# Substitutions in a minibinder against a RelE/ParE family toxin

The binder covers a broad surface of its target, a bacterial RelE/ParE family toxin of a type II toxin-antitoxin system. This surface comprises an N-terminal helix rich in aromatic residues, an exposed strand edge with neighboring loops, and a charged C-terminal helix.

Target sequence: MGLDRWYQLYHHKRMRNTRPISWIKAARKDFQKFPKEAQEIVLDALTIAAEGAKSSLTKPFKGIGSGVFEIALPFKGDAYRTIYAVQLGEAIWVIHAFQKKSPKGIKTPQQEVEVIKARLKRLKEELS

Starting binder sequence (85 residues): EELTLDEVFELAEKNPELRKFLMAMFSYADQYEDGEISKDELQAKLQAVLDEAQKSPDKEVRRSAIFMMEQFAQEYGFIIVVDVD

Structure prediction before any mutation:
């Protein structure tokens, strides 16, 4: 079997301090609808998260439990939100991305909260 | 419970479907290390293997493929995309 070589190569592999950034497919598609500059700012924040820190745009996402965060980006009068979770394996997971219809600072619409909950539940089931 | 590398390789010894996916992933990694494909090409090829593995009805195949993709992503700085909807 050809796996013995690969086992030896990876058996002593050292862990990096940076986690991979993993995306739920639909979340990545929605993120890609953000303006390009907004995408770059959010990607910088996600890179900081992958390094184990939090950007100034990042807050805990309330009402869902520990380990879920939102990156809240005001950009040219619009409000963009990207939701990620930590400690679901070796990666951080981007689980939802959306533009708020009202940028007034009103809390996350319940419809978006239900998407986050459903995806988080399914991801936890798949990874456990 | 967290998977370990040992557990994934042990499962691949007993599971031809998982073994097939892992051998494909490592074959592409060999091609990249030998300079035959670019880093972007490696990422695309590994993601395609993961996408196929996610179609398996066997949760341990799906879970193990994600674990292995996490190892490659950590090694090479890739992103991972998974459909859970």
């Amino acid at each position: 079997m050809g796996l013995d070589r690969w086992y030896q190569l990876y058996h002593h592999k050292r862990m990096r301090n940076t986690r991979p950034i993993s995306w739920i497919k639909a979340a990545r598609k929605d993120f890609q609808k953000f303006p390009k500059e907004a995408q770059e700012i959010v990607l910088d924040a996600l890179t900081i998260a992958a390094e184990g820190a939090k950007s100034s745009l990042t807050k805990p996402f309330k009402g869902i439990g520990s380990g879920v965060f939102e990156i809240a980006l005001p950009f040219k009068g619009d409000a963009y939100r990207t939701i990620y979770a930590v400690q679901l394996g070796e990666a951080i997971w981007v689980i939802h991305a959306f533009q708020k219809k009202s940028p007034k600072g009103i809390k996350t619409p319940q419809q978006e909260v239900e998407v986050i909950k459903a995806r988080l539940k399914r991801l936890k089931e798949e990874l456990s | 419970e967290e998977l370990t590398l040992d557990e994934v390789f042990e499962l691949a010894e007993k599971n031809p479907e998982l073994r097939k996916f892992l051998m494909a992933m490592f074959s592409y990694a060999d091609q990249y290390e030998d300079g035959e494909i670019s880093k972007d090409e490696l990422q695309a090829k590994l993601q395609a293997v993961l996408d196929e593995a996610q179609k398996s009805p066997d949760k341990e195949v799906r879970r193990s493929a994600i674990f292995m993709m996490e190892q490659f992503a950590q090694e090479y700085g890739f992103i991972i995309v998974v459909d859970v909807d």

Binder helices 1 and 2 meet target L3, W6, Y7 and Y10. Helix 4 runs from target E126 past W93 to P20, and the binder's C-terminal strand pairs with the target backbone from I21 to K25.

All structures are predictions, and changes in binding are computed from them rather than measured. Each mutant is made from and compared with the template, the best design so far, which is initially the starting binder. Substituted positions always belong to the binder.

Mutant 1. The substitution is I to V at position 80, in the strand, where I80 rests against target S22 and forms backbone hydrogen bonds with target I21 and W23. It is predicted to stabilize the complex greatly, and the mutant becomes the template. V80 retains the S22 and W23 contacts, while binder E70 gains a hydrogen bond to target S22 and binder V84 reaches target R122. Valine keeps the β-branching that suits a strand, and its smaller size may let neighboring residues settle closer.

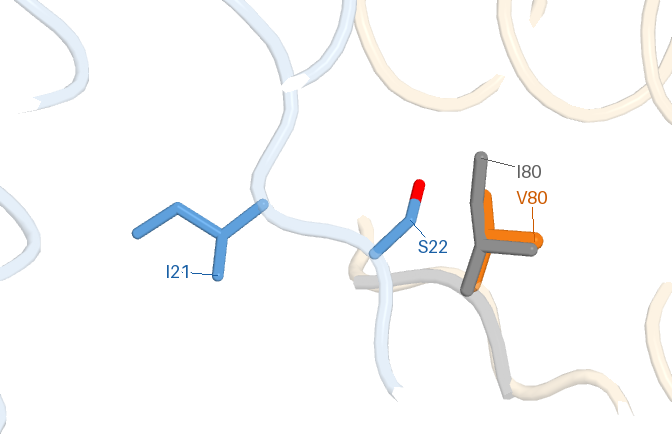
I to V at position 80 beside target I21 and S22, with the old side chain gray, the new one orange and target residues blue. Dashes in these pictures mark polar contacts in a single prediction; a bond that most other predictions lack is treated as absent in the text.

Mutant 2. F to D at position 26 accompanies Y to R at position 76. F26, in helix 2, lies against target L3, W6 and Y10, while Y76, in helix 4, grazes target Y10 and R16. The pair is predicted to destabilize the complex. D26 contacts target G2 and W6 and forms a salt bridge with R5, and R76 has no lasting partner. The salt bridge may not compensate for removing two rings near an aromatic patch, though neither substitution is isolated.

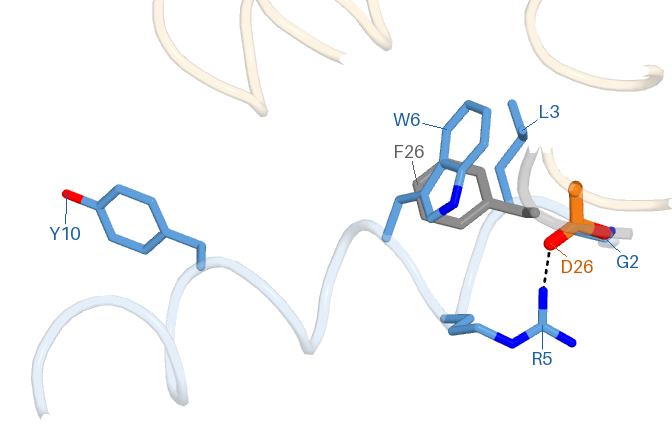
F to D at position 26, with target G2, L3, R5, W6 and Y10.

Mutant 3. The substitutions are F to S at position 9, A to I at 12, K to Q at 59 and E to D at 75. In helix 1, F9 touches target L3, W6 and Y7, and A12 brushes L3. In helix 4, K59 hydrogen-bonds to the target's C-terminal backbone and E75 pairs with target K13. Together they are predicted to destabilize the complex. I12 touches target L3, Q59 preserves the hydrogen bonds, and D75 pairs with target R16. S9 scarcely reaches the target, making the lost ring a plausible cause.

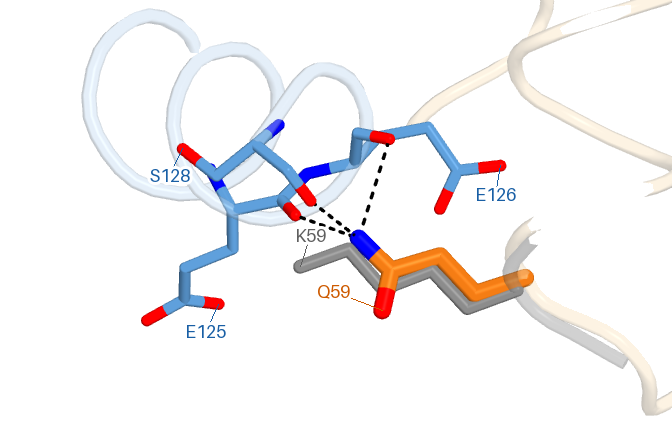
K to Q at position 59, with target E125, E126 and S128.

Mutant 4. Helix 4 receives Q to H at position 71 and E to R at position 75. Q71 only grazes target E90, whereas E75 forms a salt bridge with target K13. This mutant is predicted to stabilize the complex and becomes the template. H71 hydrogen-bonds to the backbone of target Y10. R75 bonds to the backbone of target H12 and lies along Y10 and R14. These contacts may outweigh the nearby like charge of R14.

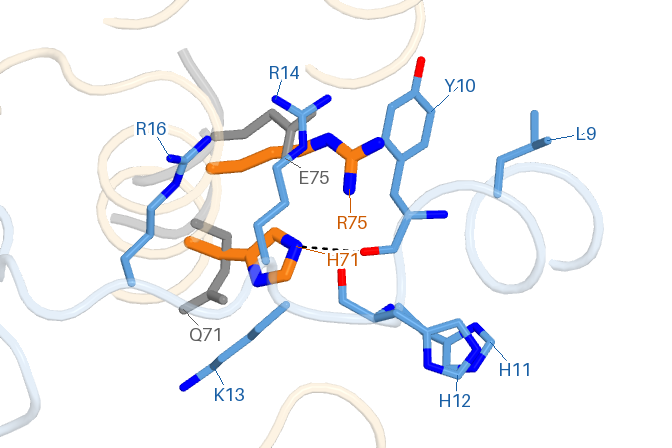
E to R at position 75 and Q to H at position 71, with target Y10, H12, K13 and R14.

Mutant 5. F to L at position 72 replaces a helix 4 residue that has no persistent target contact in this template. Predicted stability is essentially unchanged, and the template stays. L72 touches target Y10, but binder A29 and D30 lose their contacts with that ring, suggesting an even exchange.

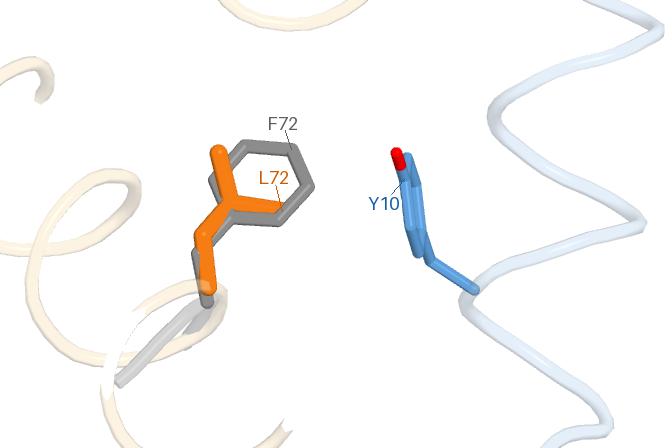
F to L at position 72, with target Y10.

Mutant 6. A to F at position 29 is combined with A to I at position 73. The alanines sit against target Y10 and P20, respectively. The combination is predicted to destabilize the complex severely. Neither new side chain holds a target contact, and binder D30 and E33 also lose target Y10. One or both sites probably lack room for a larger residue.

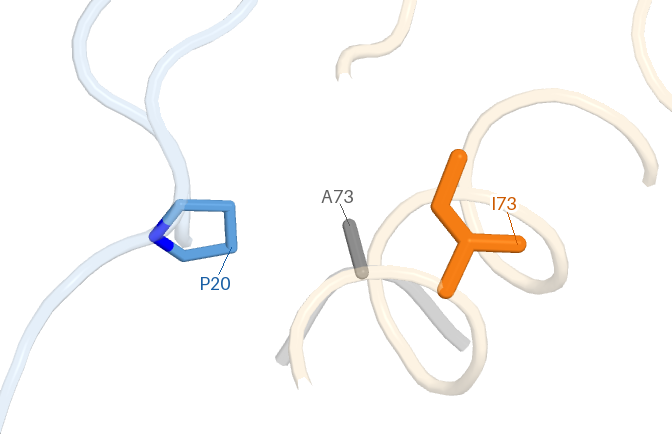
A to I at position 73, with target P20.

Mutant 7. R to A at position 62 and D to L at position 85 alter residues facing the target's C-terminal helix. R62 forms a salt bridge with target E126, and D85 with target R119 and R122. A large destabilization is predicted. A62 and L85 make only glancing contact, and binder K59 loses its hydrogen bonds to the target backbone. The loss of complementary charges is the likely cause, although the share of each is unknown.

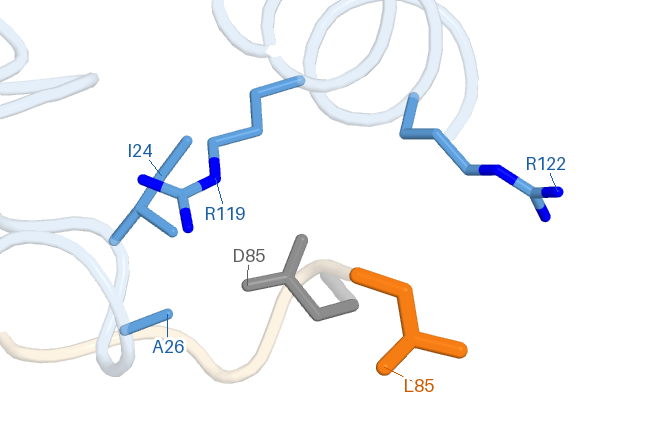
D to L at position 85, with target I24, A26, R119 and R122.

Mutant 8. This mutant carries D to E at position 30, R to D at 62, E to D at 70 and R to M at 75. In the template, D30 engages target R5, W6 and Y10; R62 pairs with target E126; E70 bonds to target S22; and R75 contacts target Y10, H12 and R14. The set is predicted to destabilize the complex greatly. The binder cannot be placed reliably, so its new contacts are unknown. Repulsion between D62 and target E126 is one possible contributor.

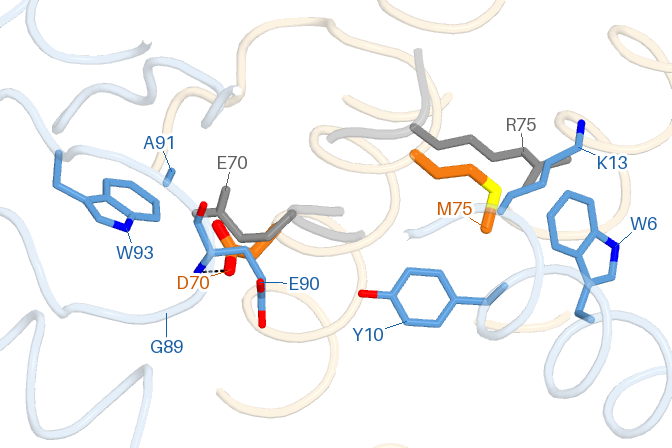
R to M at position 75 and E to D at position 70, with target Y10, K13, E90 and W93.

Mutant 9. The substitutions are A to W at position 12, which brushes target L3, and V to Y at position 81, which rests on target K25. They are predicted to destabilize the complex. W12 contacts target L3 and Y81 spreads over target W23, K25 and R28, but binder A73 loses target P20 and binder I79 loses target R28. The bulky rings may gain their contacts by displacing others.

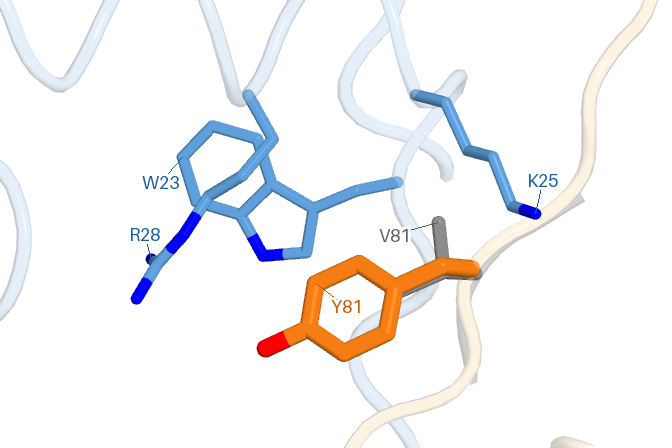
V to Y at position 81, with target W23, K25 and R28.

Mutant 10. R to Y at position 19 comes with F to A at 26, R to Y at 63 and I to V at 66. R19 touches target L3, and F26 target W6 and Y10. R63 hydrogen-bonds to the backbone of target L127, and I66 lies against target W93 and L127. Predicted stability falls sharply. Y19 retains its contact, but A26 loses target Y10, Y63 loses the hydrogen bond, and V66 no longer reaches target L127. The interface may loosen at both ends at once.

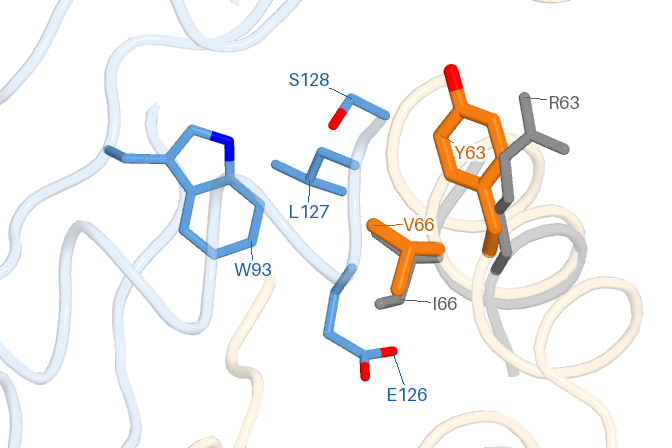
R to Y at position 63 and I to V at position 66, with target W93, E126, L127 and S128.

Mutant 11. The substitutions are F to Y at position 9, R to S at 19, and V to A at both 81 and 82. F9 contacts target L3, W6 and Y7, and R19 also meets L3. V81 touches target K25, while V82 pairs with the target backbone and meets W93. The mutant is predicted to destabilize the complex strongly, and its modelled arrangement is too uncertain to assign contacts. Alanine favors strands less than valine does, so weaker strand pairing is a possible reason.

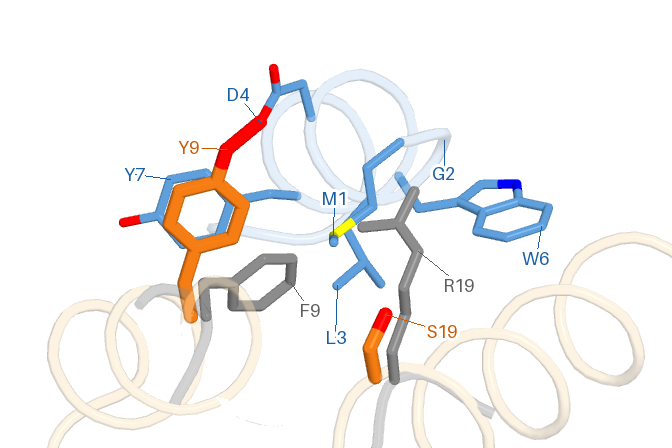
F to Y at position 9 and R to S at position 19, with target M1, L3, W6 and Y7.

Mutant 12. D to N at position 34 removes a charge from a helix 2 site with no lasting target contact. It is predicted neither to stabilize nor to destabilize the complex appreciably, and the template stays. N34 also finds no partner, which probably explains the indifference.

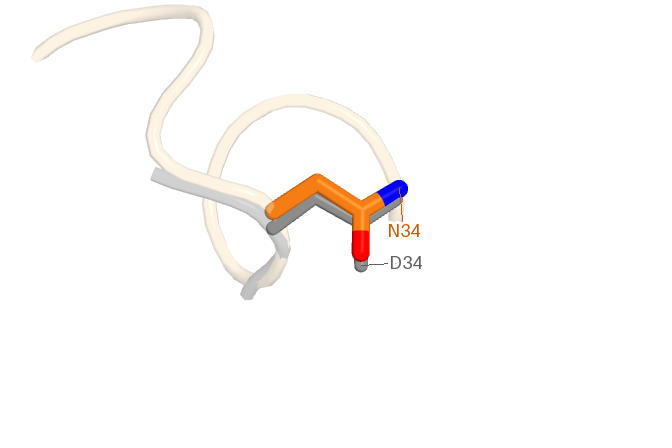
D to N at position 34, with no target residue near enough to be drawn.

Mutant 13. This mutant combines E to V at position 70, H to M at 71, I to T at 79 and D to N at 83. E70 and H71 hydrogen-bond to target S22 and Y10, respectively. In the loops flanking the strand, I79 touches target W23 and R28, and D83 target K25. Predicted stability remains about the same, and the template is retained. V70 meets target A91, M71 target Y10 and T79 target I21, while N83 keeps its contact. New nonpolar contacts may offset the lost interactions.

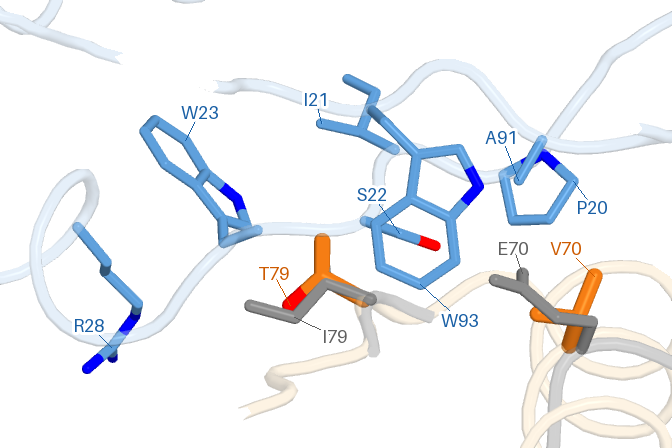
E to V at position 70 and I to T at position 79, with target I21, S22, W23, R28 and A91.

Mutant 14. The substitutions are D to N at position 34, E to V at 70, H to Q at 71 and F to L at 78. D34 and the loop residue F78 have no regular target partner, while E70 bonds to target S22 and H71 to the backbone of target Y10. The set is predicted to stabilize the complex, and all four pass into the template. V70 lies against target E90 and A91, Q71 hydrogen-bonds to E90, L78 grazes target P20, and N34 remains free. Binder Y76 gains a hydrogen bond to target Y10. Removing an acid near target E90 may help, but V70 also occurs in the neutral mutant 13, so any benefit seems to depend on the accompanying residues.

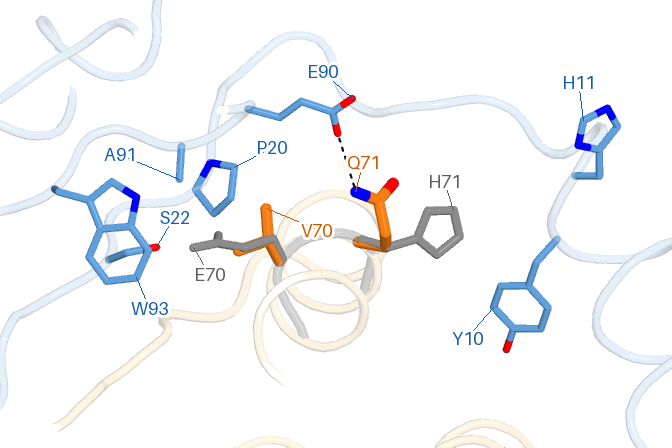
E to V at position 70 and H to Q at position 71, with target Y10, S22, E90 and A91.

Mutant 15. L to I at position 22 joins F to D at 26, F to L at 72 and R to Q at 75. L22 brushes target L3, and the other three touch target Y10, with F26 also meeting target W6. Little change in stability is predicted, and the template stays. D26 keeps target W6, Q75 grazes target R16, and I22 and L72 lack persistent contacts. The contacts do not explain this tolerance. It suggests that the penalty in mutant 2 depends on R76 or on the surrounding sequence.

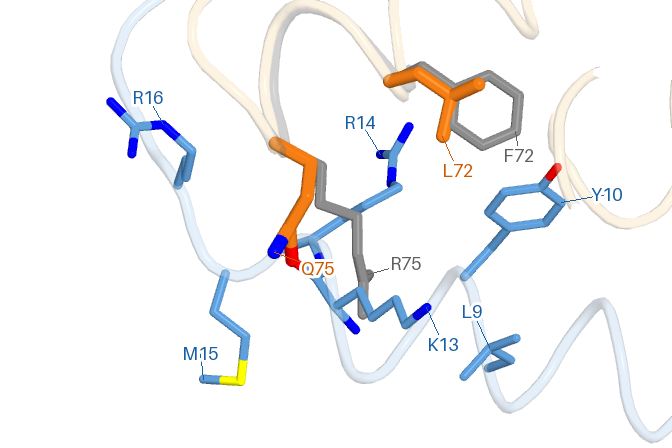
R to Q at position 75 and F to L at position 72, with target Y10, K13, R14 and R16.

Mutant 16. The substitutions are E to P at position 2, R to K at 19, D to K at 30 and L to Q at 46. R19 touches target M1 and L3, and D30 forms a salt bridge with target R5 and a hydrogen bond with W6. E2 and L46 lie outside the interface. The complex is predicted to be about as stable as before, so the template is kept. K19 retains target L3, K30 still touches target W6, and P2 and Q46 remain unengaged. The lost salt bridge appears dispensable, perhaps because it is exposed to solvent.

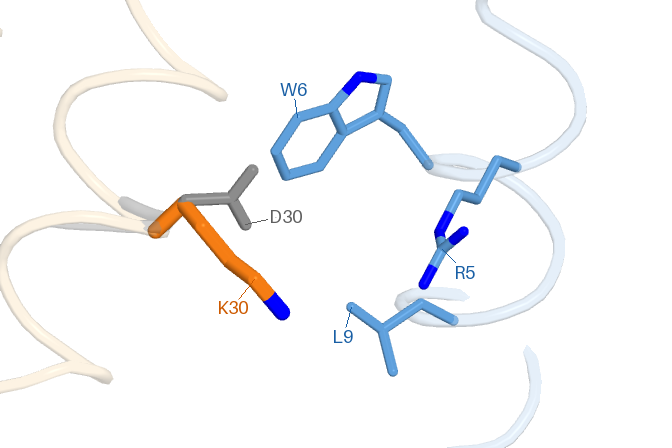
D to K at position 30, with target R5, W6 and L9.

Mutant 17. This mutant carries F to A at position 26, F to Y at 72, D to N at 83 and D to F at 85. F26 touches target W6 and Y10, F72 target Y10, and D83 target K25, while D85 pairs with target R119 and R122. These substitutions are predicted to destabilize the complex. A26 keeps only target W6, Y72 contacts both target rings, and N83 keeps its partner. F85 has only a backbone hydrogen bond to target R122. The lost salt bridges are a likely contributor, consistent with mutant 7, though A26 may share the cost.

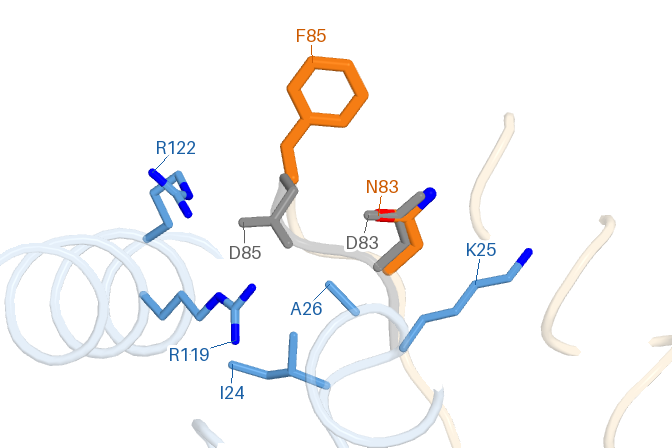
D to F at position 85 and D to N at position 83, with target K25, R119 and R122.

Mutant 18. D to K at position 30 is paired with Q to R at position 74. D30 engages target R5 and W6, and Q74, in helix 4, rests against target P20. Predicted stability is effectively unchanged, and the template stays. K30 holds no target contact, whereas R74 keeps P20 and adds a salt bridge with target E90. The effects may cancel, but mutant 16 suggests that both are small.

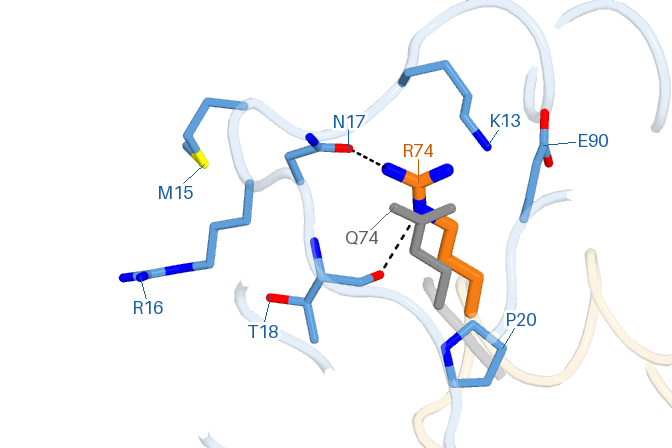
Q to R at position 74, with target R16, T18, P20 and E90.

The best design overall is mutant 14, which is predicted to form a far more stable complex than the starting binder and has a confidently modelled interface. It carries D to N at position 34, E to V at 70, E to R at 75, F to L at 78 and I to V at 80. Position 71 is again the original glutamine.

Final binder sequence: EELTLDEVFELAEKNPELRKFLMAMFSYADQYENGEISKDELQAKLQAVLDEAQKSPDKEVRRSAIFMMVQFAQRYGLIVVVDVD

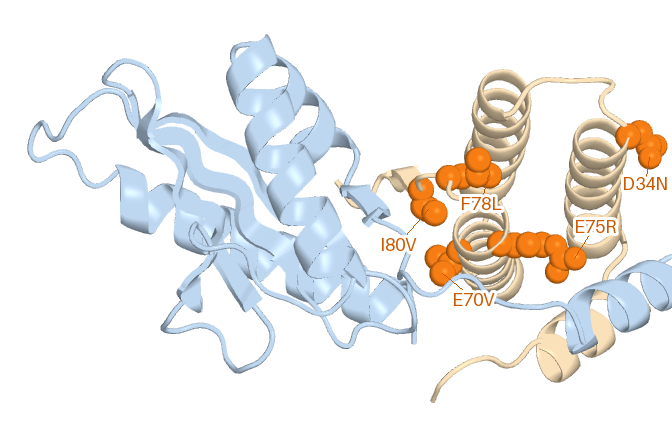
The final complex, with the target pale blue, the binder pale orange and side chains that differ from the start as orange spheres.

The predictions favor a binder that pairs a valine-rich strand at positions 80 to 82 with the target backbone from I21 to K25. V80 is the only substitution that improves predicted stability when tested alone. They also favor complementary charges at the target's C-terminal helix, with binder R62 facing target E126 and binder D85 facing target R119 and R122. Along helix 4, the preferred combination has a hydrogen-bond donor at 63, isoleucine at 66 against target W93 and L127, uncharged V70 and Q71 beside target E90, a small residue at 73, and arginine or glutamine rather than an acid at 75. At the target's aromatic helix, the predictions favor keeping binder F9 and Y76, while the need for F26 depends on context.

The predictions tolerate charge changes at binder positions 30 and 34. They disfavor mutants that remove the charges at 62 or 85, put alanine in the strand, or add bulk at 12, 29, 73 or 81. Because these substitutions occur in combination, the preferences at individual positions remain inferences.